Mutations in an antibody Fv designed against FlhE

The target is the flagellar protein FlhE from Pseudomonadaceae, possibly a single domain of it: MPGRERASVPLQPPDLARERRLAEVRWRFSLAPSAQVRAWLCHPQRCIELPHNWGRSDALTGLDAGQPLWFRFRLAPRAEPQPVGAIELIVEYR

The starting Fv is: VH: DVKLVESGGGLVKLGGSLKLSCAASGFTFSDYWMSWVRQTPEKRLELVAVINNDGSYSYYPDTVKGRFTISRDNAQNTLYLQMSSLKSEDTALYYCARVEFPDGFNLDYWGQGTTLTVSS VL: DVVMTQTPLSLPVSLGDQASISCRSSQSYIRYNGGNNLHWYLQKPGQSPKLLIYKVSNRASGVPDRFSGSGSGTDFTLKISRVEAEDLGVYFCSQDLATSITFGGGTKLEIK

The two are predicted to dock like this:
Amino acid sequence: MPGRERASVPLQPPDLARERRLAEVRWRFSLAPSAQVRAWLCHPQRCIELPHNWGRSDALTGLDAGQPLWFRFRLAPRAEPQPVGAIELIVEYR
Amino acid sequence: DVKLVESGGGLVKLGGSLKLSCAASGFTFSDYWMSWVRQTPEKRLELVAVINNDGSYSYYPDTVKGRFTISRDNAQNTLYLQMSSLKSEDTALYYCARVEFPDGFNLDYWGQGTTLTVSS
Amino acid sequence: DVVMTQTPLSLPVSLGDQASISCRSSQSYIRYNGGNNLHWYLQKPGQSPKLLIYKVSNRASGVPDRFSGSGSGTDFTLKISRVEAEDLGVYFCSQDLATSITFGGGTKLEIK
């Protein structure tokens, strides 16, 4: 039983991220109330599941910061389509 | 007109507990993230807690994490702050503030505040 | 964590003067969707804070155009081109870092 899935447009790193490594990431996005959506933040080498629409994680630490990052969203089976808005991604480099 | 009215402040002994309330009107409460911000006697502003629009996730700075709980009742348009294990550093004027999510997470409306005094 | 430092702590002015208030972040953060979530609030005597400027340079509804914000990286400035009596009070900057909001210590704008 496949769930519906969407990916955000890849977010391109700024030039100053070249030759740097990721450290902590922080995310925030809006959902309708009671939305049943699973979300991930992805790097080409690894995706991490986001337990809430708002948080921080160091699980991408050490990955190449010069690569794009993007979100994936998956609706629960039989869930109504839900818009995801106001996506914010804050990245620290090391 | 957006209106936020805090209540429940008072004088509490060290280690005590108190629950603050914030009554909201003039907007669709369940569409907005909400926060508590306190102003210390030195007039510094400090975020105390934030809660998303359906109450499924909350954030606390380390200074209050584990002692304070933010909650909301969207049916009654009310925001709460349960405080426990109170310290003298918690003495402050506590504001309820609405979060304007799409425009950088600013606090676009604040209540008048309710005062908590923690005595030894 | 981030420290937001405001200067000066007190700014005495005459009405009609230009005023400039600085806010400095202890470190810079990269936002992939652009901009900085750096905001300014005014707390007039006896009142609660009110939003003045959001996202560095955008005036909140009803805020006169004599107020302007600017800055990037770690350094941000609020300017008032012609101070009026209703502008007196304490100005706070804040930065939203997705999971937290940090305020500056405040700058009191007062009459000489």

Numbering is sequential along each chain. Antibody residues carry VH or VL, and unprefixed residues belong to FlhE. No design here has been made or assayed; all structures and binding effects are computed.

In the starting model, CDR-L1 pairs its backbone with the strand residues L89 and V91 and reaches L11, P13 and P14. CDR-L3 meets R26, R28 and R56, CDR-H3 lies against R28 to S30, and CDR-H1 and CDR-H2 gather around W54. Each step is compared with the incumbent, the best design so far.

Step 1. VL A98P changes a CDR-L3 alanine that rests on R26 and hydrogen-bonds through its backbone to R28 and W54. The mutation is predicted to improve binding and enters the incumbent. The proline makes a backbone hydrogen bond to R26 and lies against W27, R28, W54 and G55. Its ring probably fills this surface better while stiffening the loop.

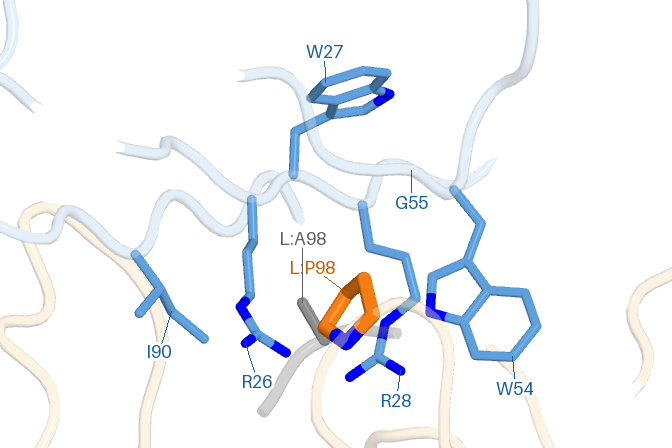
VL A98P near R26, W27, R28, W54 and G55, with the old side chain gray, the new one orange and target residues blue. Throughout, dashed lines are the polar contacts of just the one model drawn; the text follows the consensus of the predictions, so the two can differ.

Step 2. VH Y57N, VH P102I and VL N33Y come together. VH Y57 leans on H52 and W54, VH P102 grazes S30 and A86, and VL N33 touches L11 and hydrogen-bonds to the backbones of I87 and L89. Predicted binding is stronger, and all three are kept. VH N57 hydrogen-bonds to H52, and the VH I102 backbone to R28. VL Y33 keeps the L89 pairing and covers L11 and I87, a nonpolar patch that plausibly suits a ring. The individual contributions cannot be separated.

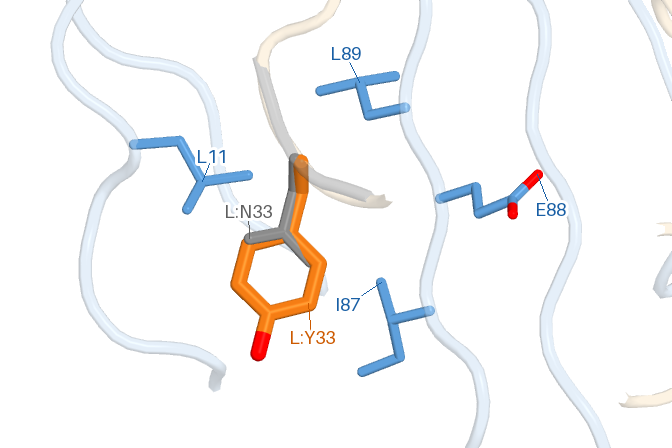
VL N33Y with L11, I87, E88 and L89.

Step 3. VL R31M replaces a CDR-L1 arginine that forms a salt bridge with E88 and lies over I90. This is expected to hurt binding greatly, and the incumbent stands. Methionine retains the I90 contact but has no charge to offer E88, the likely cause.

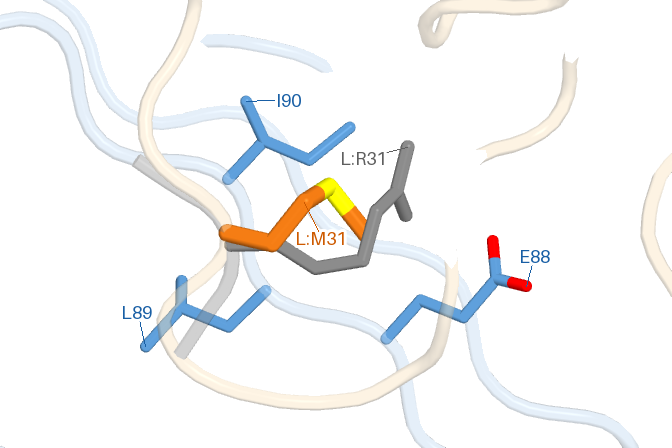
VL R31M with E88, L89 and I90.

Step 4. VH F101W enlarges a CDR-H3 ring that contacts R28, F29, S30, N53 and W54, at a position whose backbone hydrogen-bonds to R28. Predicted binding is far weaker, and phenylalanine stays. The variant cannot be placed reliably on FlhE, so a poor fit of the larger indole is only a conjecture.

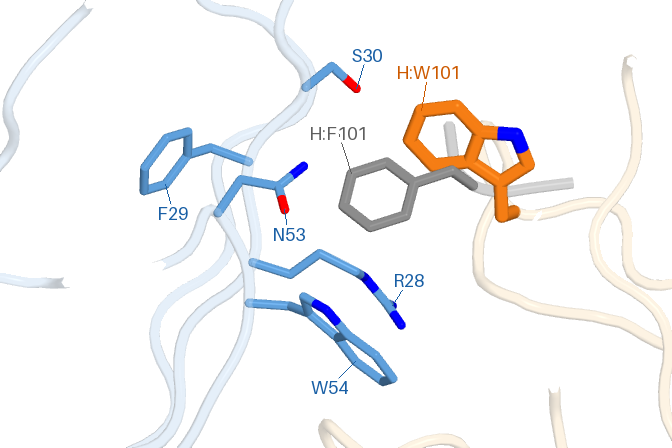
VH F101W with R28, F29, S30, N53 and W54.

Step 5. VH D31T and VH W33Y alter CDR-H1, where the aspartate brushes P33 and the tryptophan sits against W54. The pair is predicted to boost binding and is carried forward. VH T31 has no persistent contact, while VH Y33 keeps W54 and adds a hydrogen bond to N53. VH N52 and VH N57 also engage W54. A smaller ring may let these neighbours approach, though neither mutation is tried alone.

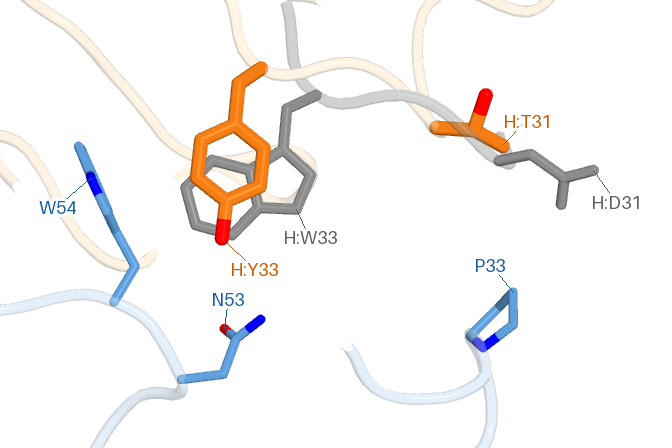
VH W33Y and VH D31T with P33, N53 and W54.

Step 6. VL R31M is applied to the updated incumbent, whose arginine still meets E88 and I90. It is predicted to impair binding severely and is discarded. Again the I90 contact survives and the salt bridge does not, suggesting that nonpolar contact cannot replace the charge.

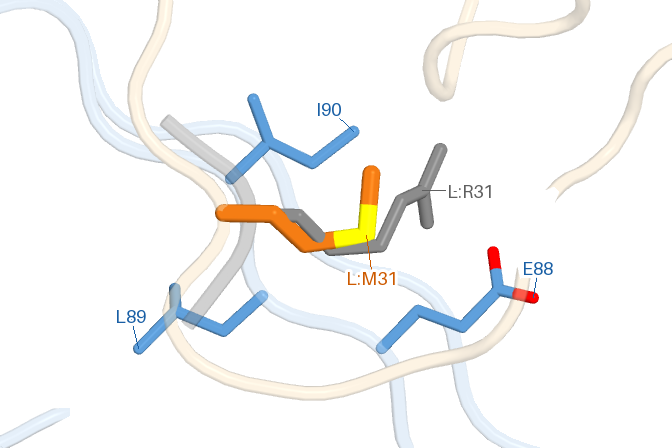
VL R31M beside E88, L89 and I90.

Step 7. VH S58T adds a methyl group to a CDR-H2 serine that only skims W54. Predicted binding is much weaker, so serine remains. The threonine makes no lasting contact, and neighbouring VH Y59 loses G55 and its hydrogen bond to the R56 backbone. The branched side chain may shift the loop, but the contacts hardly explain so large an effect.

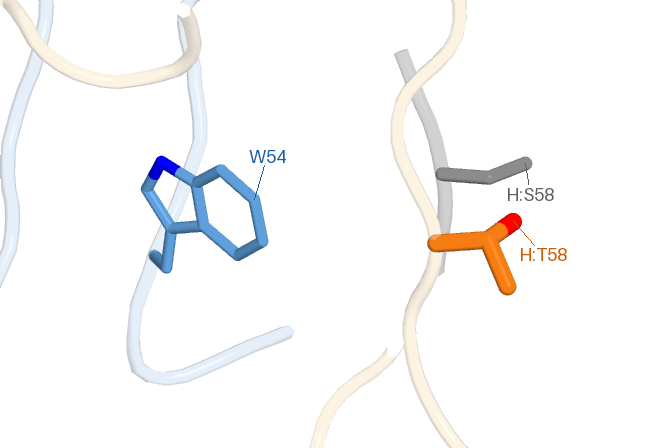
VH S58T with W54.

Step 8. VH F101W is combined with VL R31M, changing the ring on R28, F29 and S30 and the arginine on E88 and I90. The combination is predicted to diminish binding sharply and is dropped. The tryptophan touches the same residues but lacks the backbone hydrogen bond to R28, and the E88 salt bridge is gone. Both losses may contribute, since each mutation is also unfavourable alone.

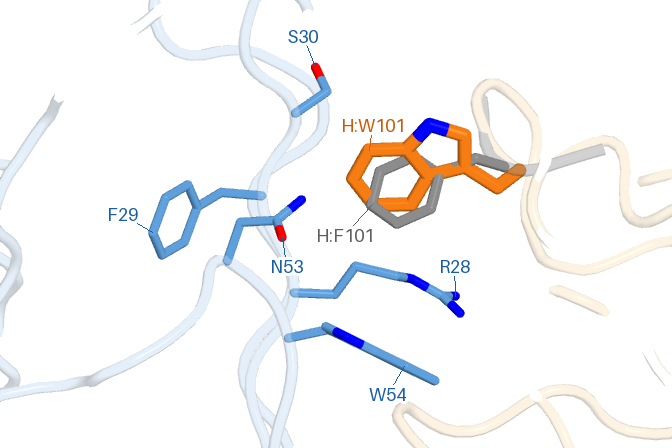
VH F101W beside R28, F29, S30, N53 and W54.

Step 9. VH F101W, at the R28 to S30 contact, is paired with VL I30A. The isoleucine nestles against P14, L16 and Y93 and pairs its backbone with V91. These mutations are expected to hurt binding, and neither is kept. The alanine no longer reaches L16, while the tryptophan keeps the R28 hydrogen bond but leaves F29 and S30 and touches W54. Poorer packing at either site could be responsible.

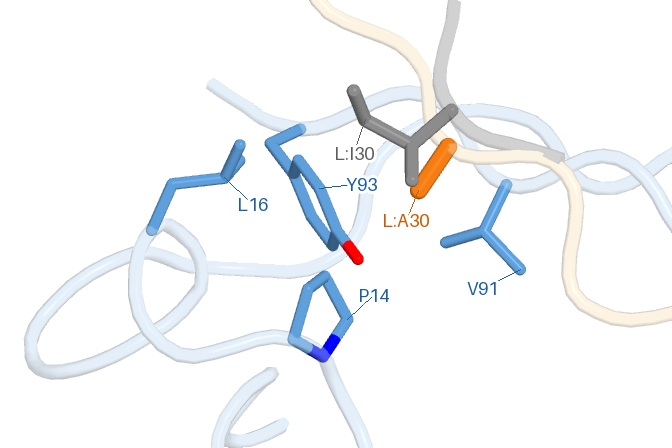
VL I30A with P14, L16, V91 and Y93.

Step 10. VH F101W is tried alone on the current incumbent, where the phenylalanine spans R28, F29 and S30. Predicted binding is weaker, and the mutation is not retained. The indole touches R28 and S30 but loses F29 and the backbone hydrogen bond. Its contacts vary from one variant to the next, which suggests that it settles less well than the smaller ring.

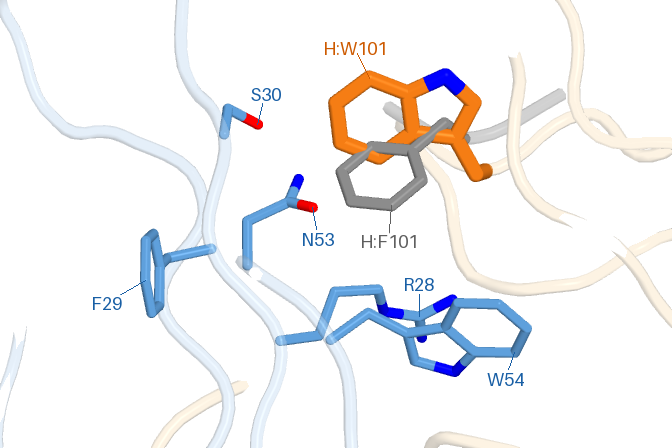
VH F101W among R28, F29, S30, N53 and W54.

Step 11. VH D103G accompanies VL R31M. The CDR-H3 aspartate has no stable target contact, whereas the arginine engages E88 and I90. The pair is predicted to impair binding heavily, leaving the incumbent unchanged. The glycine also stays clear of FlhE, and the methionine merely grazes L89 and I90. Losing the salt bridge could suffice, so the glycine's effect is unknown.

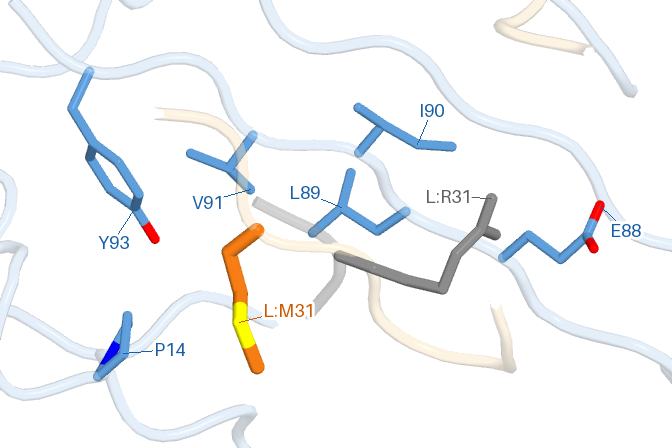
VL R31M with P14, E88, L89, I90, V91 and Y93.

Step 12. VH S58T, VH F101W and VL I30A change the residues next to W54, on R28 to S30, and against P14, L16 and Y93, respectively. A large drop in binding is predicted, and the set is discarded. The threonine still only skims W54, the tryptophan retains just S30, and the alanine keeps Y93 and the V91 pairing but loses P14 and L16. Thinner packing on both chains is a plausible cause.

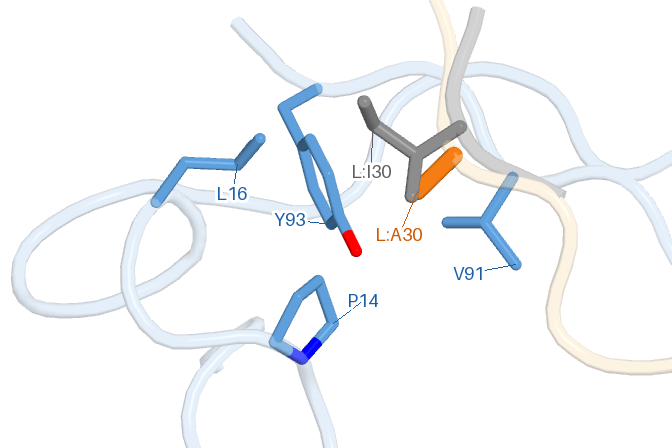
VL I30A beside P14, L16, V91 and Y93.

Step 13. VH Y33R, VH Y59G and VL Y32N each replace a tyrosine. VH Y33 contacts N53 and W54, and VH Y59 covers W54 to R56. VL Y32 lies among L11, P13, P14, L69, L89 and V91 and hydrogen-bonds to Y93. Predicted binding is far weaker, and the tyrosines stay. No dependable binding arrangement emerges. Removing so much aromatic surface probably matters, but no single mutation can be blamed.

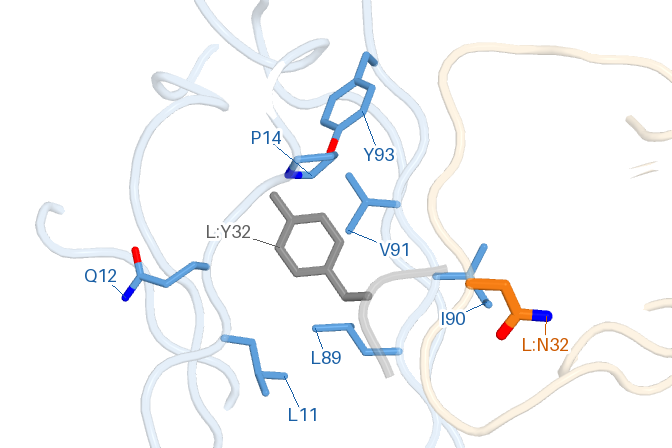
VL Y32N, laid onto the earlier design's pose, with L11, Q12, P14, L89, I90, V91 and Y93.

Step 14. VH I51V, VH N52I and VL S100E come next. VH I51 brushes W54, VH N52 rests on it, and VL S100 hydrogen-bonds to R26. Together they are predicted to diminish binding greatly and are set aside. The glutamate forms salt bridges with R26 and R56, but both new VH residues are off W54, and VH N57 and VH Y59 lose their hydrogen bonds to the target backbone. Disruption of CDR-H2 may outweigh any benefit from the new charge.

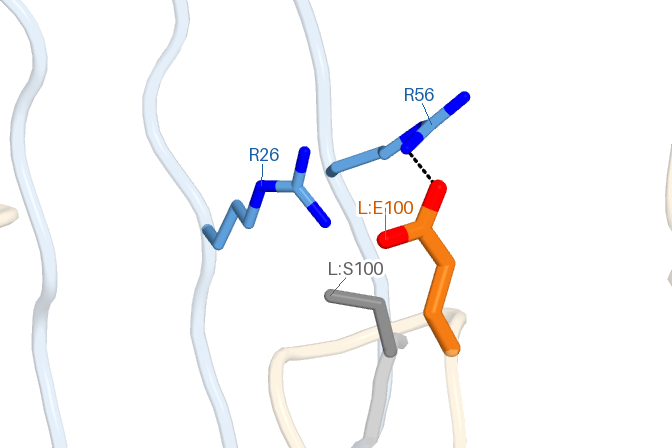
VL S100E with R26 and R56.

Step 15. VL I30A and VL R31M change adjacent residues, one on P14, L16 and Y93, the other on E88 and I90. They are expected to hurt binding, and the incumbent holds. The loop appears to slip by one residue: VL M31 takes over P14, Y93 and the V91 pairing, VL A30 moves to E92, and VL Y32 reaches E88 and I90. This partial compensation may explain why the predicted loss is smaller than with VL R31M alone.

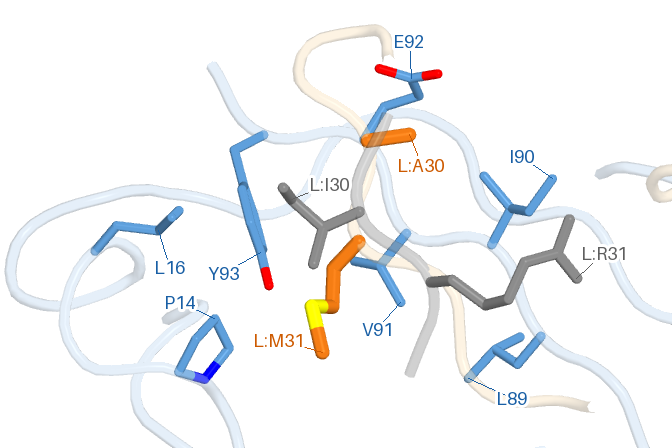
VL I30A and VL R31M with P14, L16, L89, I90, V91, E92 and Y93.

The best design is that of step 5, carrying VH D31T, VH W33Y, VH Y57N, VH P102I, VL N33Y and VL A98P. Its predicted binding is far stronger than that of the starting Fv, with moderate confidence in the modelled interface.

Its sequence is: VH: DVKLVESGGGLVKLGGSLKLSCAASGFTFSTYYMSWVRQTPEKRLELVAVINNDGSNSYYPDTVKGRFTISRDNAQNTLYLQMSSLKSEDTALYYCARVEFIDGFNLDYWGQGTTLTVSS VL: DVVMTQTPLSLPVSLGDQASISCRSSQSYIRYYGGNNLHWYLQKPGQSPKLLIYKVSNRASGVPDRFSGSGSGTDFTLKISRVEAEDLGVYFCSQDLPTSITFGGGTKLEIK

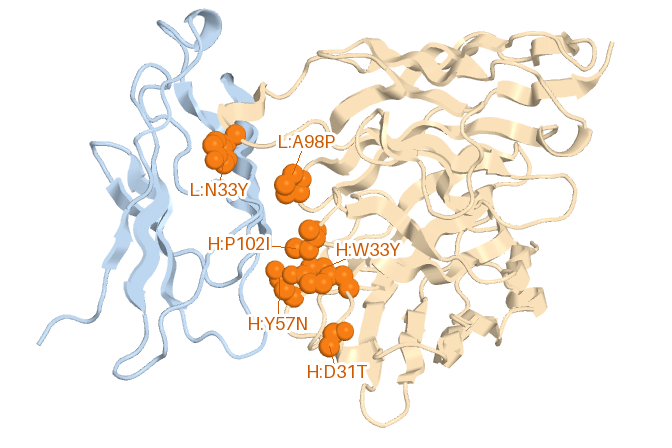
The final complex, with FlhE pale blue, the Fv pale orange and side chains that differ from the start as orange spheres.

The predictions favor a CDR-L1 that pairs with the L89 to V91 strand and presents a positive charge, VL R31, to E88. They also favor proline at VL 98, against W27 and R28, and phenylalanine at VH 101, along R28 to S30. With support only from combined mutations, they prefer a sizeable nonpolar residue at VL 30, tyrosines at VL 32 and VL 33, and tyrosines at VH 33 and VH 59 with asparagines at VH 52 and VH 57 around W54. They argue against methionine at VL 31, tryptophan at VH 101, threonine at VH 58, and trading the contacts around W54 for salt bridges elsewhere.